Interviewer: The site on this bacterial Nif11 domain-containing protein mixes tryptophans and methionines with acidic and polar side chains. How does a minibinder cover the greasy parts while satisfying the polar ones?

The target is: MSQQSFVKFLLAARDDPAKRAAYESRNLSQLVFHAKNEGFEFTPEEMAEVVSQLEMGVIIEKDAEPVDGNSSLWRAMWGQTHLGYLLDRVVARHTDDELRTLAETNGAALR

The 91-residue starting binder is: FKGLERFARNLMRMLDDLIREMESDGSFSPGEKKRMVDELNMLIFMLLNALATMKLFMRKGRMSKRTYRGWKRQIDDTYARAMDAEFAFLN

Predicted structure:
């Protein structure tokens, strides 16, 4: 169980349209449950911690905006599925190196 | 982080409004039930992300531990009420 597992799940869903489609209709509880059955173990808290770090990277570093409910990223969140938002608006804003670095850093911190 | 606190407060207000609607005596079609459950789960997701962001700010010394604990208590309470409402709404 780790934040690293959630990053791996995001990459798998990004790279596999069928997996994205299967998970895109699922709510938070269903997503966590079914990902576990496919070998991606993470808690909602670990999920939120990964998402928060990725979102801060977008808002602060890439968009150079204050952390605010009116930030471009958070305004774009409305009207999308959970997974659709994460993949299209958050993960897509990061390079593979940035994503792997976050996974490695969080994995190392959670021995 | 004043914008982050305002965001969290708005999310909790929206969740409170939705919870009251779900607990109302109203009759809902299967499509309406699905829409409401999906909205509830999105709001919960966003609220947990906001709390995680506050935790990051606390660890960087930009939010005091006391302020963070106050937010965590309120958000945990809202989360628990939302989960109870979802269960009752679907059963």

Designer: Every structure and outcome here is a computed prediction, with no binding measurement behind it. Each trial mutates the best design so far, the parent, and is compared with it.

Interviewer: Trial 1 makes F7H and N49K in the binder. F7, in helix 1, rests on target G69 and W74; N49, in helix 2, on target V51. What happens?

Designer: Computed binding goes up, and both mutations are kept. H7 holds the same partners, while K49 adds target A48, M77 and a salt bridge with E55. That charge pair is the likely gain, though neither mutation is tested alone.

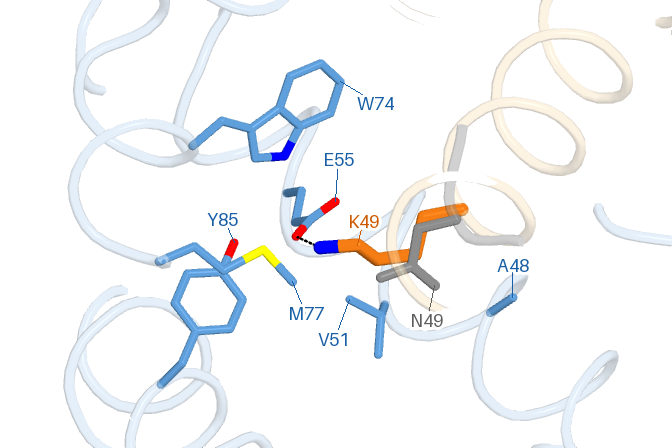
N49K near target V51, E55 and M77, with the old side chain gray, the new one orange and target residues blue. The close-ups each come from a single predicted structure, whose polar contacts are dashed; a bond that most other predictions lack is treated as absent in the text.

Interviewer: Trial 2 pairs A52K with L56V, both in helix 2. A52 sits against target A48 and E49, and L56 against target Q53.

Designer: Computed binding goes down, so the parent stays. K52 forms salt bridges with target E45 and E49, and V56 shifts to target M56. But binder K55 loses its bridge to E49, and binder T53 its hydrogen bonds to target S52. The new interactions may simply displace better ones.

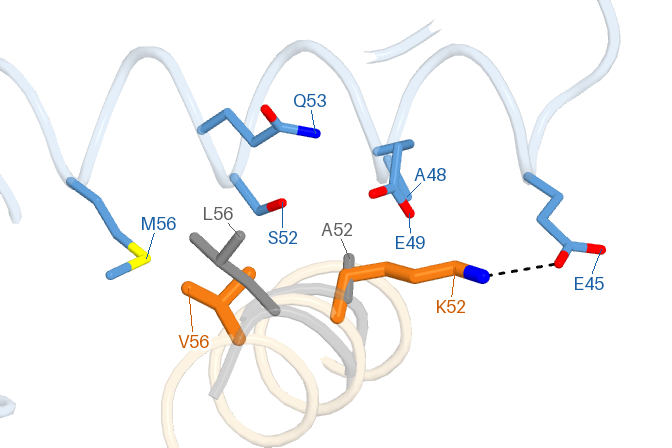
A52K and L56V beside target E45, E49, Q53 and M56.

Interviewer: Trial 3 tries A52Y at that same spot, with M42V. M42, in helix 2, touches target M77, W78 and H82.

Designer: Computed binding drops steeply, and the pair is discarded. The binder cannot be placed reliably, so contacts offer no explanation. Tyrosine may be too bulky, or valine too short.

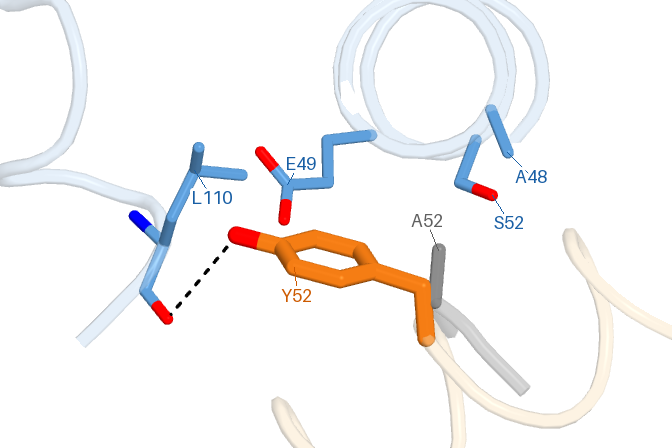
A52Y with target A48, E49 and S52.

Interviewer: What about K49R with A52G in trial 4's successor slot?

Interviewer: Trial 4 comes first, with T53S and R59I in helix 2. T53 hydrogen-bonds to target S52 and touches M56; R59 lies against target L110.

Designer: Down goes computed binding, and neither is kept. S53 retains the hydrogen bonds but leaves M56, and I59 finds no lasting partner. Either loss of packing could be responsible.

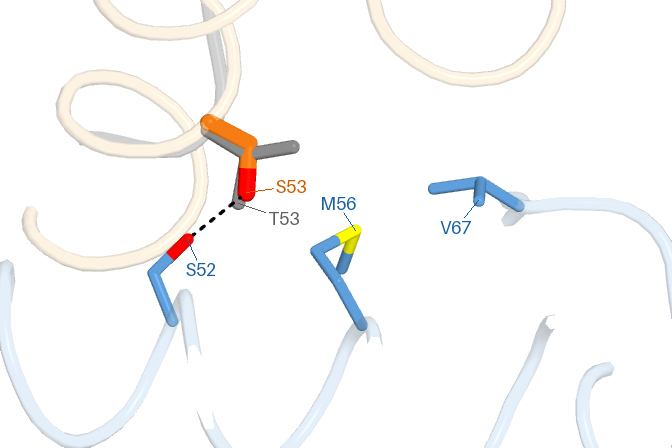
T53S near target S52, M56 and V67.

Interviewer: Trial 5 is K49R with A52G. K49 bridges to target E55 and touches A48, V51 and M77; A52 still meets target A48 and E49.

Designer: This lowers computed binding, and the parent stands. The arrangement of the complex is too uncertain to read contacts. Arginine keeps the charge but changes the shape, and glycine tends to loosen helices; either might matter.

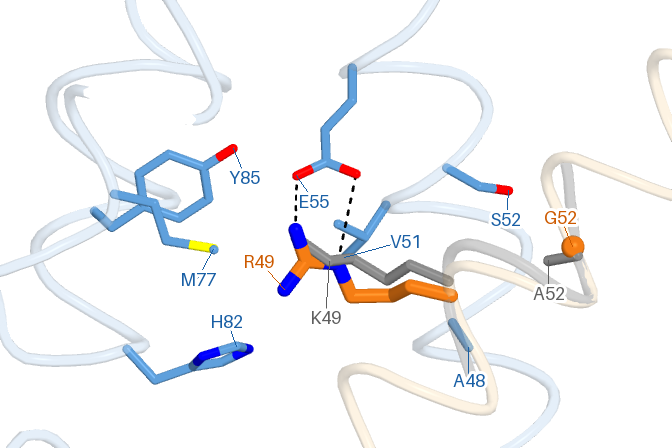
K49R and A52G among target A48, V51, E55 and M77.

Interviewer: Trial 6 brings F1N and F45L. F1, at the binder's tip, has no stable target contact. F45, in helix 2, lies on target L28, M47 and V51.

Designer: Computed binding rises, and both join the parent. N1 also lacks a partner. L45 keeps L28 and M47 and trades V51 for target H82, to which binder K49 gains a hydrogen bond. Perhaps the smaller side chain lets the helix settle better, though F1N may contribute.

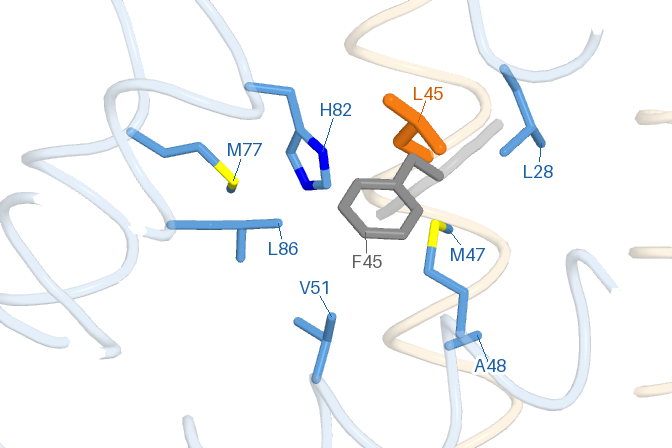
F45L with target L28, M47, V51 and H82.

Interviewer: Trial 7 combines N41E and M46F in helix 2. N41 only grazes target N27, while M46 rests on target M77 and W78.

Designer: Computed binding goes up sharply, making this the parent. E41 lies along target N27, L28 and S29, hydrogen-bonding to the serine's backbone and side chain. F46 keeps both partners and adds target H82. Binder D38 also gains a hydrogen bond to N27. A rigid ring plausibly suits that aromatic patch, and a carboxylate the polar edge, but the credit cannot be divided.

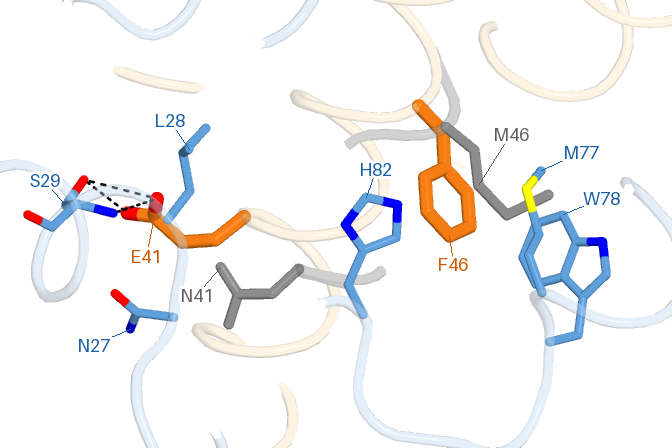
M46F and N41E with target N27, L28, S29, M77, W78 and H82.

Interviewer: Trial 8 is H7S plus K60E. H7 touches target G69 and W74; K60, late in helix 2, has no regular partner.

Designer: There is a large fall in computed binding, so both are dropped. Neither new residue engages the target, and binder L4 loses target V67 and W74, including a backbone hydrogen bond with V67. The ring at position 7 may hold this end of helix 1 in place.

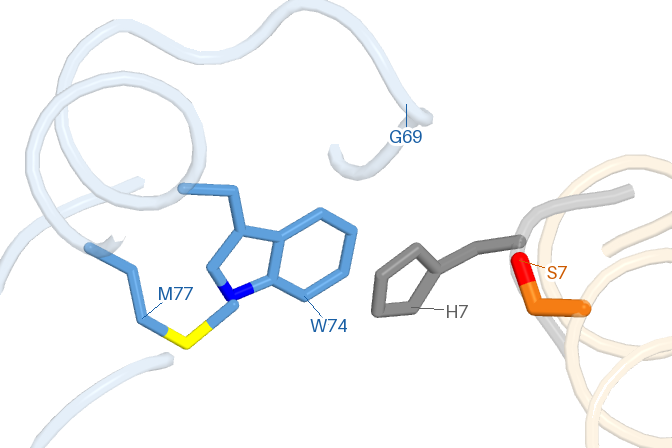
H7S beside target G69, W74 and M77.

Interviewer: Trial 9 replaces that ring through H7R and adds E41N, where glutamate contacts target N27, L28 and S29.

Designer: Computed binding goes far down, and the parent remains. R7 merely brushes target W74 and M77, and binder L4 loses its hold again. N41 packs less but preserves the hydrogen bonds to S29, so they do not require glutamate. That makes H7R the likelier cause.

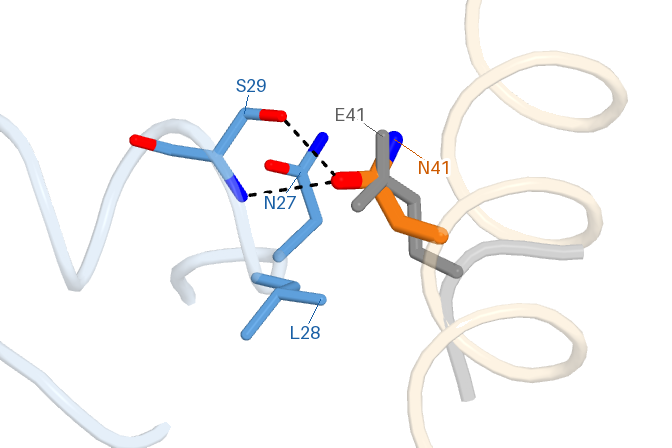
E41N against target N27, L28 and S29.

Interviewer: In trial 10, H7N changes the same contact with target G69 and W74, and L56P replaces a leucine lying on target S52 and Q53.

Designer: Computed binding falls heavily; neither carries forward. N7 hardly reaches W74, and P56 moves to target M56. Binder L4 loses its backbone hydrogen bond, and binder R6 its salt bridge to target D68. Proline may also distort helix 2, since it lacks a backbone NH.

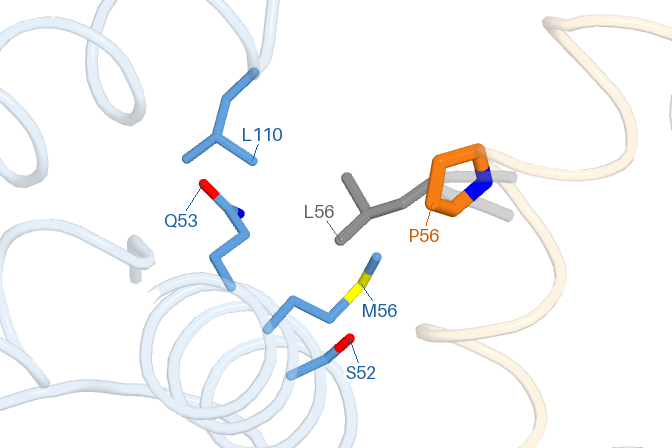
L56P near target S52, Q53 and M56.

Interviewer: Trial 11 makes R6K and M14W in helix 1. R6 has that bridge to target D68, and M14 touches target W78.

Designer: The parent stays, because computed binding goes down. K6 fails to hold the bridge despite its charge, perhaps for lack of reach. W14 still meets W78, but binder L11 and L43 lose it, suggesting that the big ring crowds its neighbours out.

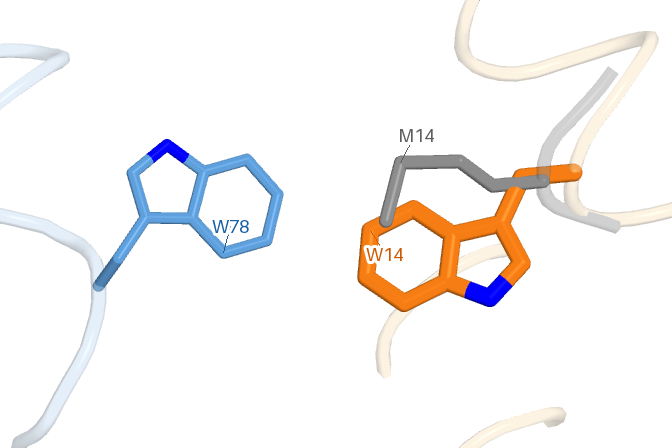
M14W next to target W78.

Interviewer: Trial 12 takes E41N, facing target N27, L28 and S29, together with F57L. F57, in helix 2, leans on target V67.

Designer: Computed binding drops a long way, and both are set aside. N41 again retains the hydrogen bonds. L57 loses V67, as does binder L4, and binder R6 loses its bridge. Phenylalanine may brace that target loop for helix 1, though E41N could share the blame.

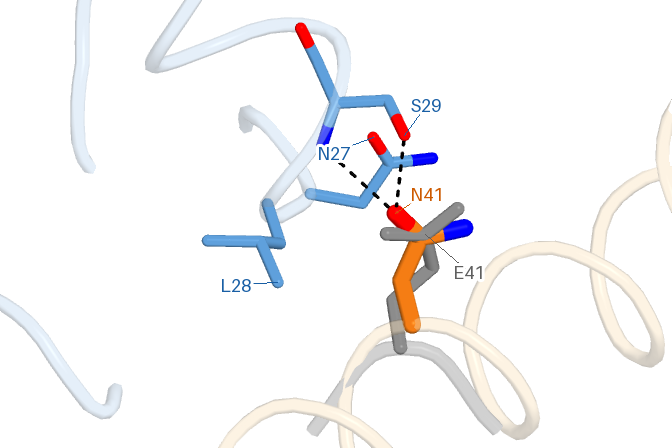
E41N with target N27, L28 and S29.

Interviewer: Trial 13 is L4G with L43E. L4 touches target V67 and W74 and bonds to V67's backbone; L43, in helix 2, contacts target W78.

Designer: Computed binding declines, leaving the parent in place. Neither replacement holds the target, and binder R6 and H7 lose their partners too. Glycine offers no side chain for packing, and a charge probably suits the tryptophan patch poorly.

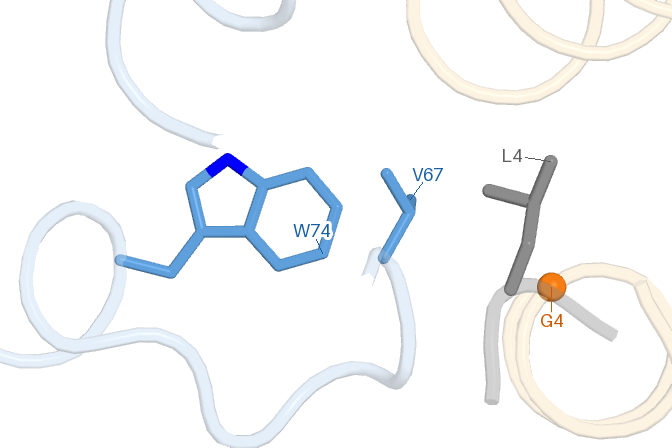
L4G beside target V67 and W74.

Interviewer: Trial 14 puts H7S with F46I. H7 rests on target G69 and W74, and F46 on target M77, W78 and H82.

Designer: Computed binding goes down sharply, so neither stays. S7 disengages, binder L4 and R6 lose target V67 and D68, and I46 keeps only M77 and W78. Helix 1 loses contacts in both H7S variants, so isoleucine's own cost is unclear.

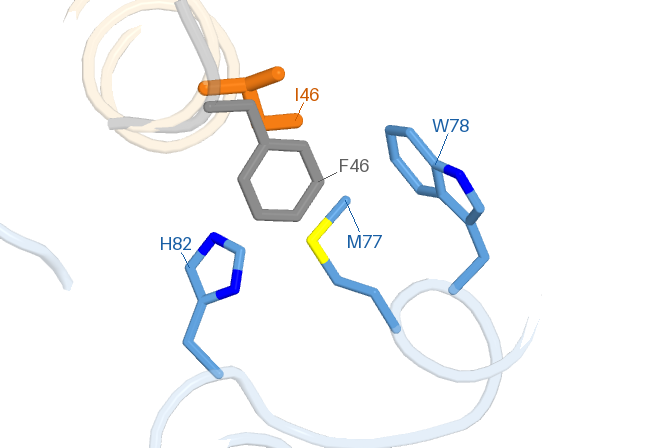
F46I with target M77, W78 and H82.

Interviewer: Trial 15 joins I44K and T53S. I44, in helix 2, skims target L28; T53 bonds to target S52 and touches M56.

Designer: Computed binding holds about level, and the parent is retained. K44 has no steady partner, while S53 keeps the hydrogen bonds and, this time, M56. Serine seems tolerable, which tentatively points to R59I in trial 4.

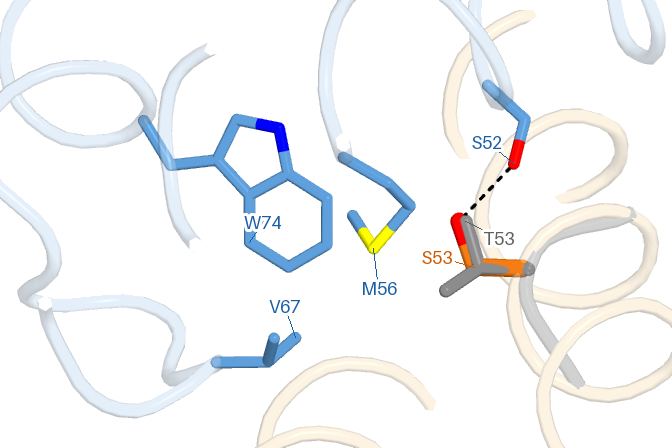
T53S among target S52, M56, V67 and W74.

Interviewer: Trial 16 is E41R with K60L. E41 spans target N27, L28 and S29; K60 has no consistent contact.

Designer: Computed binding plunges, and both are rejected. R41 only grazes N27 and S29, without the hydrogen bonds, and L60 stays unengaged. Binder L48 also loses target P44. Arginine's side chain donates hydrogen bonds, whereas this spot probably needs an acceptor.

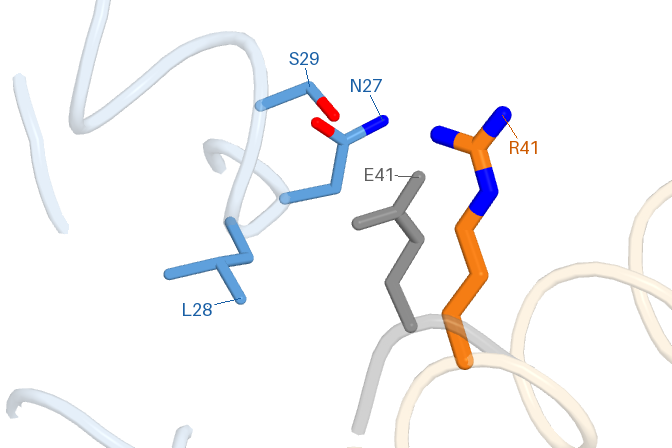
E41R near target N27, L28 and S29.

Interviewer: Which design is best overall?

Designer: The one from trial 7, carrying F1N, F7H, N41E, F45L, M46F and N49K. Its computed binding is far above the start's, and its interface is confidently predicted.

Its sequence is: NKGLERHARNLMRMLDDLIREMESDGSFSPGEKKRMVDELEMLILFLLKALATMKLFMRKGRMSKRTYRGWKRQIDDTYARAMDAEFAFLN

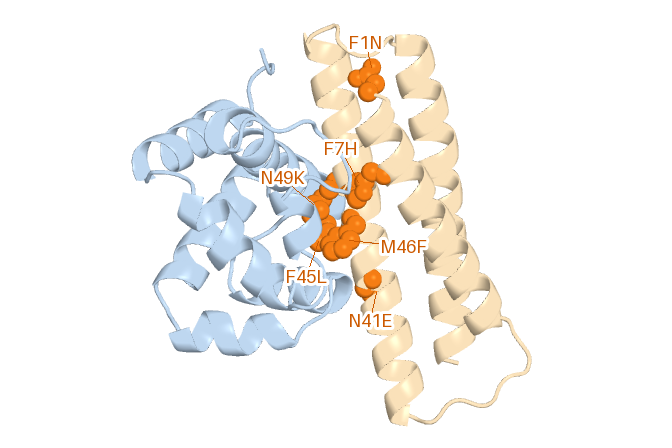
The whole final complex, with the target pale blue, the binder pale orange and side chains that differ from the start as orange spheres.

Interviewer: So what does this target want from a binder?

Designer: Mutations come in pairs, so preferences at single positions are inferences. On binder helix 2, the predictions favor a hydrogen-bond acceptor at 41, preferably glutamate, for target S29; leucine at 45; phenylalanine at 46 against target M77, W78 and H82; and lysine at 49 for target E55. Further along, they favor alanine at 52, a hydroxyl at 53 for target S52, leucine at 56 and phenylalanine at 57.

On helix 1, they favor L4, R6 and a ring at 7, which together hold target V67, D68, G69 and W74. Nonpolar binder residues at 11, 14, 42 and 43 surround target W78.

They disfavor serine, asparagine or arginine at 7, arginine at 41, bulk at 14 or 52, a charge at 43, and glycine or proline at the helical contact positions tried. Even swapping lysine and arginine is not a safe assumption, and a new salt bridge need not help if existing contacts give way.